# Nanobody mutations at a methionine-rich site on a STAS domain protein

Methionine and tryptophan offer a binder surface to bury, but burying a nearby charge without a partner costs energy. This site, on a STAS domain-containing protein from an Acidobacteriota bacterium, posed that problem by mixing greasy and charged side chains across helices, loops and a strand. All structures and binding outcomes here were predictions, with no affinity experiment behind them.

Target: MLLYNKYRKDGFDMAMMAAWLRVDGEHVVQDLQEAGGKLDTADGELVLDFSSVHRIDPSAVRAMETLAGAADEQSIKLVLRGVNVEIYKVLKLVKLARRFSFLT

Starting nanobody: QVQLVESGGGLVQAGGSLRLSCAASGSISSIDMWGWYRQAPGKQREVVATSASGRSPDYADSVKGRFTISRDNDKNTVDLQMNNLKPEDTADYYCRALVDVSRTYSESYWGQGTQVTVSS

A model of the two together, with the target as the first chain:
């Protein structure tokens, strides 16, 4: 699956070719934990593709908070791709949205 | 693990040409996208050209019409033909590859860079 199309804008940016991991809607917590293990191999940015994730529960929120903390410690920018409106609202409510960058 | 090695950099006079090459080696299933980046002294690294699988190449406005990216999927190489070089093209040039590790995970790699100096 080619991520370039989904992240391309009129200008270029580094996230266009960043490492990425697809988050499976059936295994959200497990895949977020795997993303944590990929932080040390990321080169400044890690893209998480949420396009198949329809909603997040409290355990997923907790996993995202843990991931954001780990990424901050390693100076890794987390970019969420394909987050739907429902998930975005949850992230705003729990004050996690500012910990991530968002792409459509 | 994948390693990227650039070659072809050097000193050239303004108006001249250089061809950069980058070869990938290691455990490679497929390379989704290649990029050439550059970093001039005291400046942020910027993208110069990209070649994504199944797409026309994209170029930064500053090099459009002068630079041509081309890839060879069989050899896992990418080239950058740089024509009509200008002093402002002076920079370290870096190759980057987005490699498919699995259907759900792609990893990004950088080369070590090759220096291009364009004198007046």
């Amino acid at each position: 699956m080619l991520l370039y199309n989904k992240y391309r804008k009129d200008g270029f940016d580094m996230a266009m070719m960043a490492a990425w991991l697809r988050v499976d809607g059936e295994h959200v917590v497990q895949d977020l934990q795997e993303a944590g293990g990929k932080l040390d191999t990321a080169d400044g940015e890690l893209v998480l593709d949420f396009s198949s994730v329809h909603r997040i529960d409290p355990s997923a929120v907790r996993a995202m908070e843990t991931l954001a903390g780990a990424a901050d410690e390693q100076s890794i920018k987390l970019v969420l791709r394909g987050v739907n409106v429902e998930i975005y609202k949850v992230l705003k409510l729990v004050k996690l949205a500012r910990r991530f960058s968002f792409l459509t | 693990q994948v390693q990227l090695v650039e070659s072809g950099g050097g000193l050239v006079q303004a108006g001249g040409s250089l061809r950069l090459s980058c070869a990938a080696s290691g455990s490679i299933s497929s390379i989704d996208m290649w990029g050439w980046y550059r970093q001039a002294p005291g400046k942020q690294r910027e993208v110069v050209a990209t070649s994504a699988s199944g797409r026309s190449p994209d170029y930064a406005d500053s090099v459009k019409g002068r630079f041509t990216i081309s890839r060879d999927n069989d050899k896992n190489t990418v080239d950058l033909q740089m024509n009509n070089l200008k002093p402002e093209d002076t920079a370290d040039y870096y190759c980057r590859a987005l490699v498919d590790v699995s259907r759900t995970y792609s990893e990004s790699y950088w080369g070590q860079g090759t220096q291009v100096t364009v004198s007046s």

Numbering runs sequentially along each chain, without an antibody scheme. A script chose the nanobody mutations, and each mutant was built from and compared with the current lead, initially the starting design.

## CDR3 and its neighboring loops

The first mutant combined W34L in CDR1 with L98S and E107Q in CDR3. Leu98 had rested against the target's Met17 and Trp20, while Trp34 only grazed Met17 and Glu107 grazed Ala19 and Thr41. The set was predicted to weaken binding, and no reliable pose emerged. Serine may have left hydrophobic surface uncovered, though replacing Trp34, normally a core residue, could also have disturbed the fold.

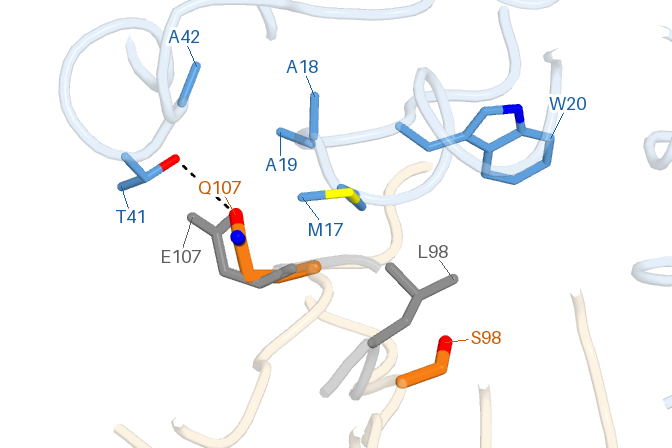
L98S and E107Q near target Met17, Ala19, Trp20 and Thr41, with old side chains gray, new ones orange and target residues blue. These views use one predicted model apiece and draw its polar contacts as dashes; the text counts only contacts that most of the models share.

Next came R55A in CDR2 with S106G and S108K in CDR3. Arg55 had contacted target Tyr4 and hydrogen-bonded to Asn5. Ser106 had bonded to target Trp20, including backbone to backbone, and Ser108 to the Met17 backbone. Computed binding went down, leaving no dependable pose. Glycine might have loosened the backbone pairing, or lysine crowded the interface.

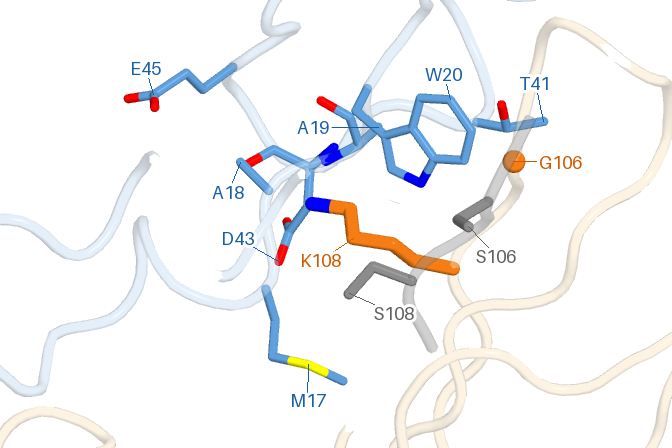
S108K and S106G beside target Met17, Ala18, Ala19 and Trp20.

D32T in CDR1 was tried with R103E and S106A in CDR3. Asp32 had brushed target Met1 and Arg103 had brushed Trp20, Ser106's partner. This combination was expected to hurt. Its placement was uncertain, and the old contacts did not single out a cause.

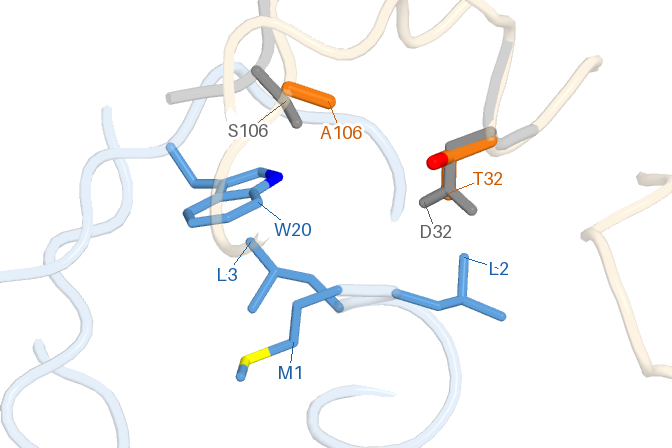
S106A and D32T, laid onto the earlier pose, with target Met1 and Trp20.

Another mutant joined W34L to E107Y and S108W. Trp34 and Glu107 had only skimmed the target, whereas Ser108 had sat against its Ala18 and bonded to the Met17 backbone. The mutations were predicted to be deleterious, and the complex could not be modelled with confidence. Adjacent aromatic rings may have been too bulky, but W34L was again a suspect.

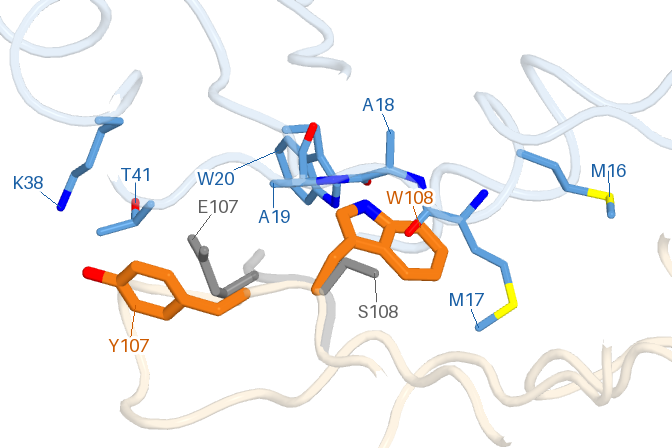
S108W and E107Y, laid onto the earlier pose, near target Met17, Ala18, Ala19 and Thr41.

## The CDR2 side

T50Q changed a CDR2 threonine that had lightly touched target Phe12 and Met17. It was predicted to be neutral and was not kept. Gln50 reached the backbone of target Ala15 with a hydrogen bond, but the pose shifted. Among other changes, binder Arg55 lost its bond to target Asn5 and binder Leu98 left Trp20, so gains and losses plausibly cancelled.

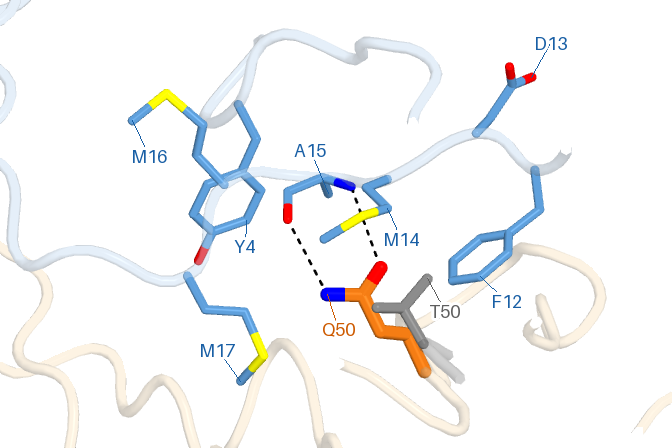
T50Q among target Phe12, Ala15 and Met17.

G35A in CDR1 came with D58E and S106V. Gly35 had hardly met target Met17, Asp58 had formed a salt bridge with Arg8 and leaned on Phe12, and Ser106 had paired with Trp20. The trio was computed to be unfavorable, with no trustworthy pose. Branched valine might have fitted poorly against Trp20, although it was never tested alone.

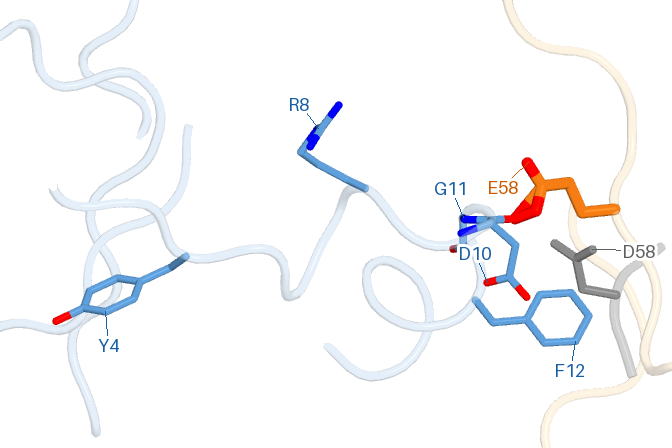
D58E near target Arg8 and Phe12.

D58Y then replaced that same partner of target Arg8 and Phe12 by itself. Computed binding stayed about level, and the starting design remained the current lead. The pose moved and Tyr58 found no stable contact, suggesting that the salt bridge had contributed little overall.

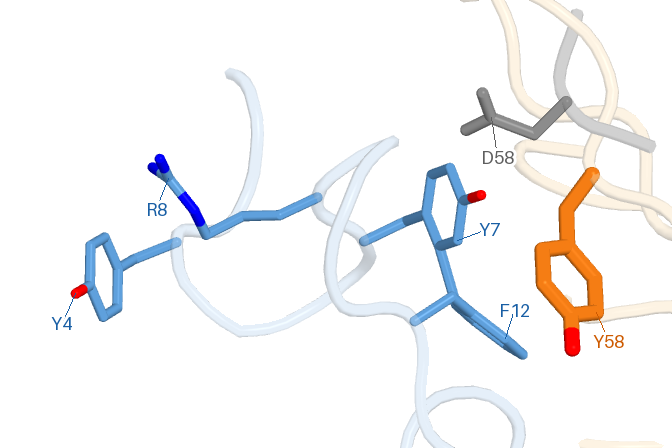
D58Y with target Tyr4, Arg8 and Phe12.

## Along the target strand

G35K was combined with R103S and T104R in CDR3. Gly35 and Arg103 had made marginal contact with target Met17 and Trp20, respectively, while Thr104 had paired backbones with Arg22. The set was predicted to strengthen binding and became the current lead.

In a shifted pose, Arg104 kept the pairing, added a bond to the target's Arg22 backbone, lay against Leu21 and formed salt bridges with Asp31 and Glu34. Lys35 settled on target Met17, while Ser103 stayed peripheral. Arginine's long, positively charged side chain seemed well suited to reaching the acidic helix, but the credit belonged to the group.

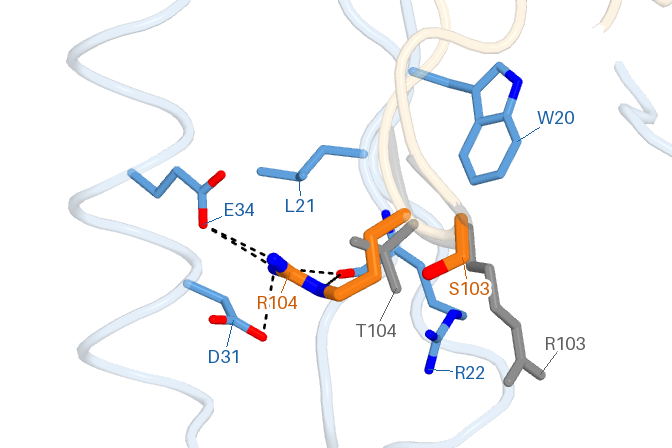
T104R and R103S with target Trp20, Leu21, Arg22, Asp31 and Glu34.

K35Y, S106A and E107L followed, altering residues that had touched target Met17, Trp20 and Ala19, respectively. Computed binding dropped sharply, and no credible pose was found. Tyrosine may have been too bulky for lysine's place, or leucine a poor substitute for glutamate.

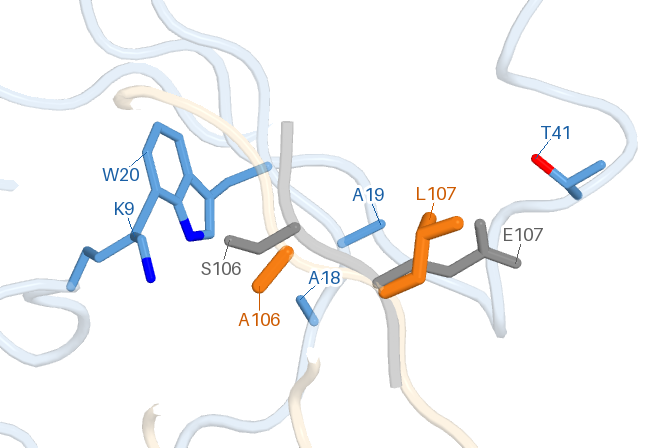
S106A and E107L, laid onto the earlier pose, beside target Ala19, Trp20 and Thr41.

S106A appeared again, with S29R in CDR1 and D100Q in CDR3. Ser29 had lacked a steady contact, Asp100 had just reached target Trp20, and Ser106 had bonded to it. These mutations were expected to help, and all were carried forward. Gln100 now lay against Trp20, while Arg29 remained unengaged. Ala106 gave up serine's extra hydrogen bond but kept the backbone pairing and packing. Neutral glutamine and alanine's methyl group may both have suited the indole ring better.

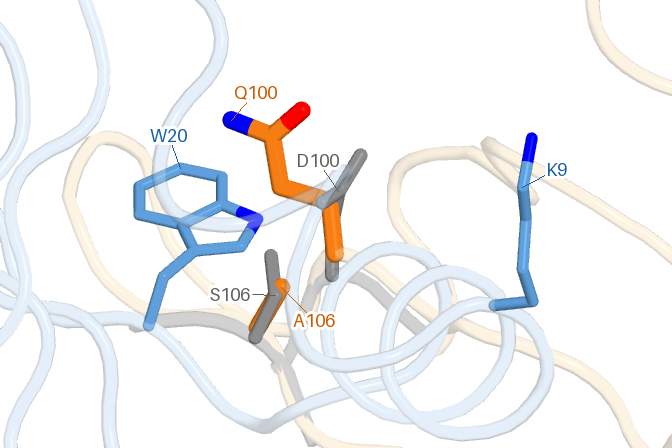
S106A and D100Q around target Trp20.

## Around the methionines

M33A shortened a CDR1 side chain that had pressed against target Met16 and Met17. The mutation was computed to be favorable and joined the current lead. Ala33 scarcely touched either methionine, but binder Ala52 gained packing on Met16, while Ser108 lost its bond to the Met17 backbone. Removing bulk probably let the surrounding surface fit better.

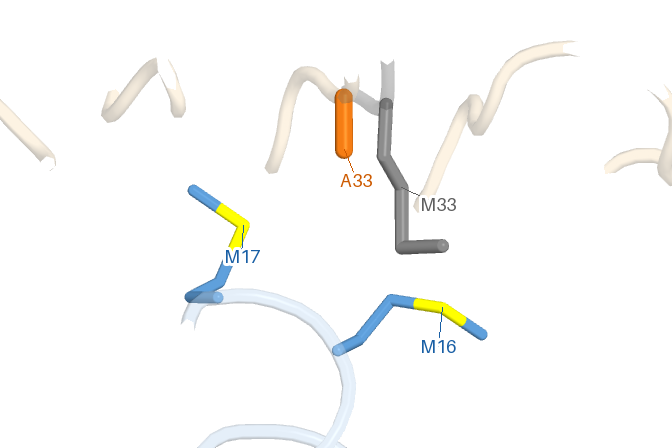
M33A next to target Met16 and Met17.

A97R, L98G and S108A were then made in CDR3. Leu98 had covered target Met17, which Ala97 and Ser108 only brushed. The set was predicted to be strongly deleterious. Gly98 and Arg97 barely reached Met17, Ala108 met target Ala18, and the pose changed. Despite new bonds elsewhere, binder Ala52 left Met16, Arg96 lost a salt bridge to target Asp43, and Glu107 lost a bond to Thr41. Losing leucine's hydrophobic cover was a plausible cause, though not an isolated one.

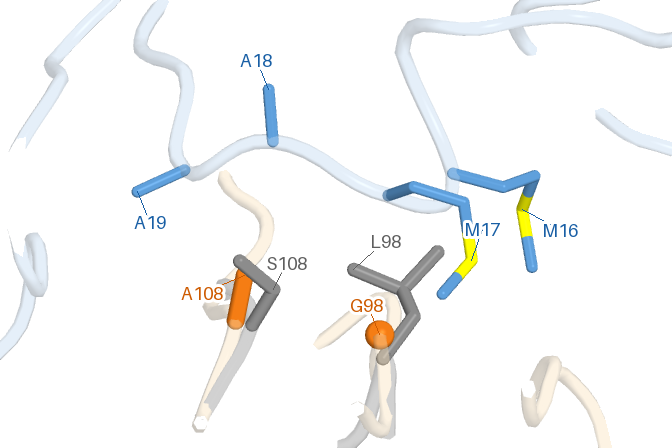
S108A and L98G near target Met17 and Ala18, with the old binder laid onto the new pose.

## Polar contacts across the CDRs

T50V was tested with R104S and E107D. In the current lead, Thr50 had rested on target Met16, Arg104 had engaged Arg22, Asp31 and Glu34, and Glu107 had bonded to Thr41. Computed binding went down. Val50 contacted target Phe12 instead and Asp107 retained the Thr41 bond, but Ser104 kept only the backbone pairing. The missing salt bridges offered the likeliest explanation.

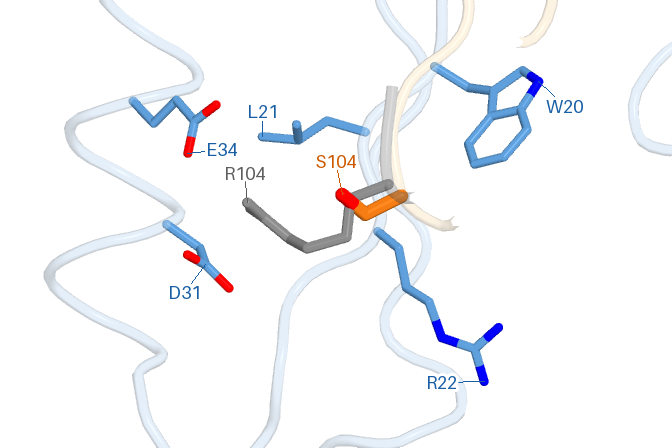
R104S with target Arg22, Asp31 and Glu34.

K35H came with A52T and R55Y in CDR2. Lys35 had by now been lying on target Met17 and forming a salt bridge with Asp13. Ala52 had packed against Met16, which Arg55 grazed. The mutant was predicted to weaken binding greatly. The nanobody shifted, with His35 bonding to the target's Ala15 backbone and both Thr52 and Tyr55 meeting Arg8. These contacts apparently could not replace the charge pair and methionine packing.

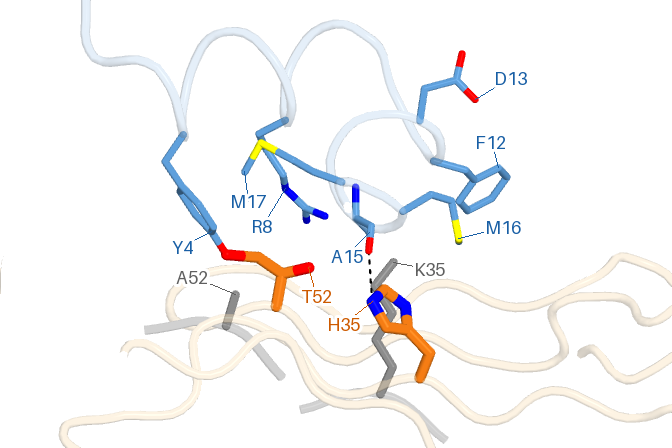
K35H and A52T among target Arg8, Asp13, Ala15, Met16 and Met17.

A106S restored serine where alanine had packed and paired backbones with target Trp20. This lone mutation was computed to be highly unfavorable. Ser106 added hydrogen bonds to Trp20, and binder Glu107 gained a salt bridge with target Lys38. However, the pose shifted, and binder Arg104 lost its packing and extra backbone bond at Arg22. Accommodating the hydroxyl may have pulled CDR3 out of position. Alanine was thus preferred in this background, despite appearing in earlier mutants predicted to bind worse.

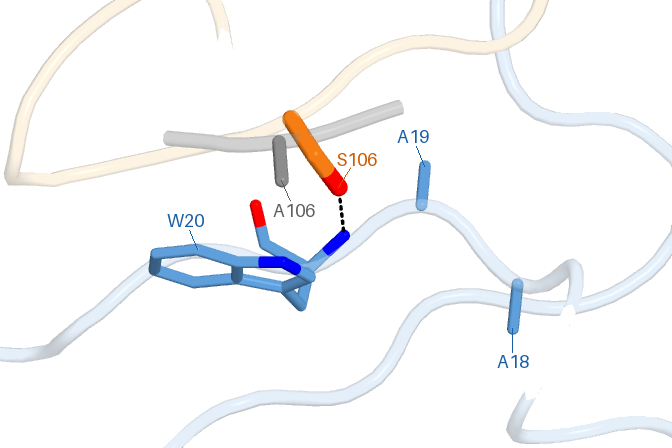
A106S beside target Ala19 and Trp20.

K35H was also combined with A52D and R96Q in CDR3. Lys35 and Arg96 had flanked target Met17 while pairing with Asp13 and Asp43, respectively, and Ala52 had touched Met16. The set was expected to hurt severely, and it gave no convincing pose. Removing positive charges and adding an acid near methionine probably mismatched this surface.

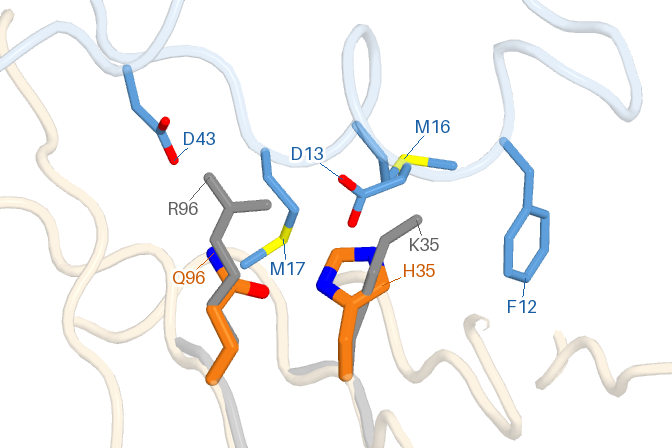
K35H and R96Q, laid onto the earlier pose, with target Asp13, Met17 and Asp43.

## What this target wants from a binder

The best design overall carried S29R, M33A, G35K, D100Q, R103S, T104R and S106A. Its interface was modelled with confidence, and its predicted binding was far better than the start's.

Final nanobody: QVQLVESGGGLVQAGGSLRLSCAASGSIRSIDAWKWYRQAPGKQREVVATSASGRSPDYADSVKGRFTISRDNDKNTVDLQMNNLKPEDTADYYCRALVQVSSRYAESYWGQGTQVTVSS

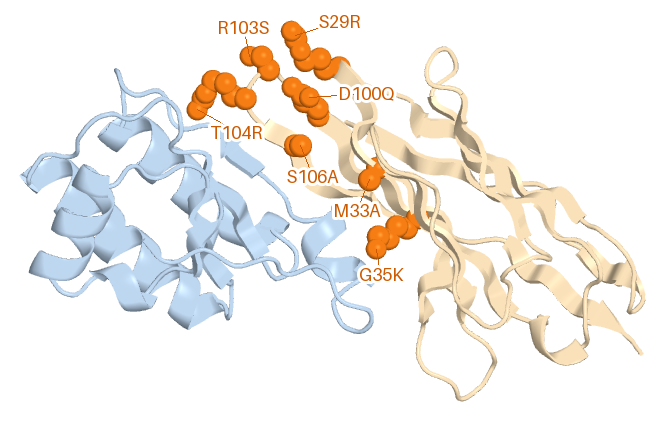
The final complex, with the target pale blue, the binder pale orange and side chains that differ from the start as orange spheres.

The predictions favored a CDR3 that paired its backbone with the target strand, through Arg104 at Arg22 and Ala106 at Trp20. Binder Gln100 and Tyr105 also packed on Trp20, and Asp32 hydrogen-bonded to it, while Tyr105 and Glu107 bonded to target Thr41. At the target's methionines, the preferred surface had compact Thr50 and Ala52 on Met16 and hydrophobic Leu98 on Met17.

Long, positive side chains suited the surrounding acids: binder Lys35 for target Asp13, Arg96 for Asp43, and Arg104 for Asp31 and Glu34. That evidence came from combined mutations, whereas the preferences for alanine at binder positions 33 and 106 were isolated.

The predictions argued against methionine at 33, a hydroxyl at 106 in the final background, and combinations that stripped away those positive charges or Leu98. An extra hydrogen bond brought no predicted gain when the rest of the interface gave up contacts to accommodate it.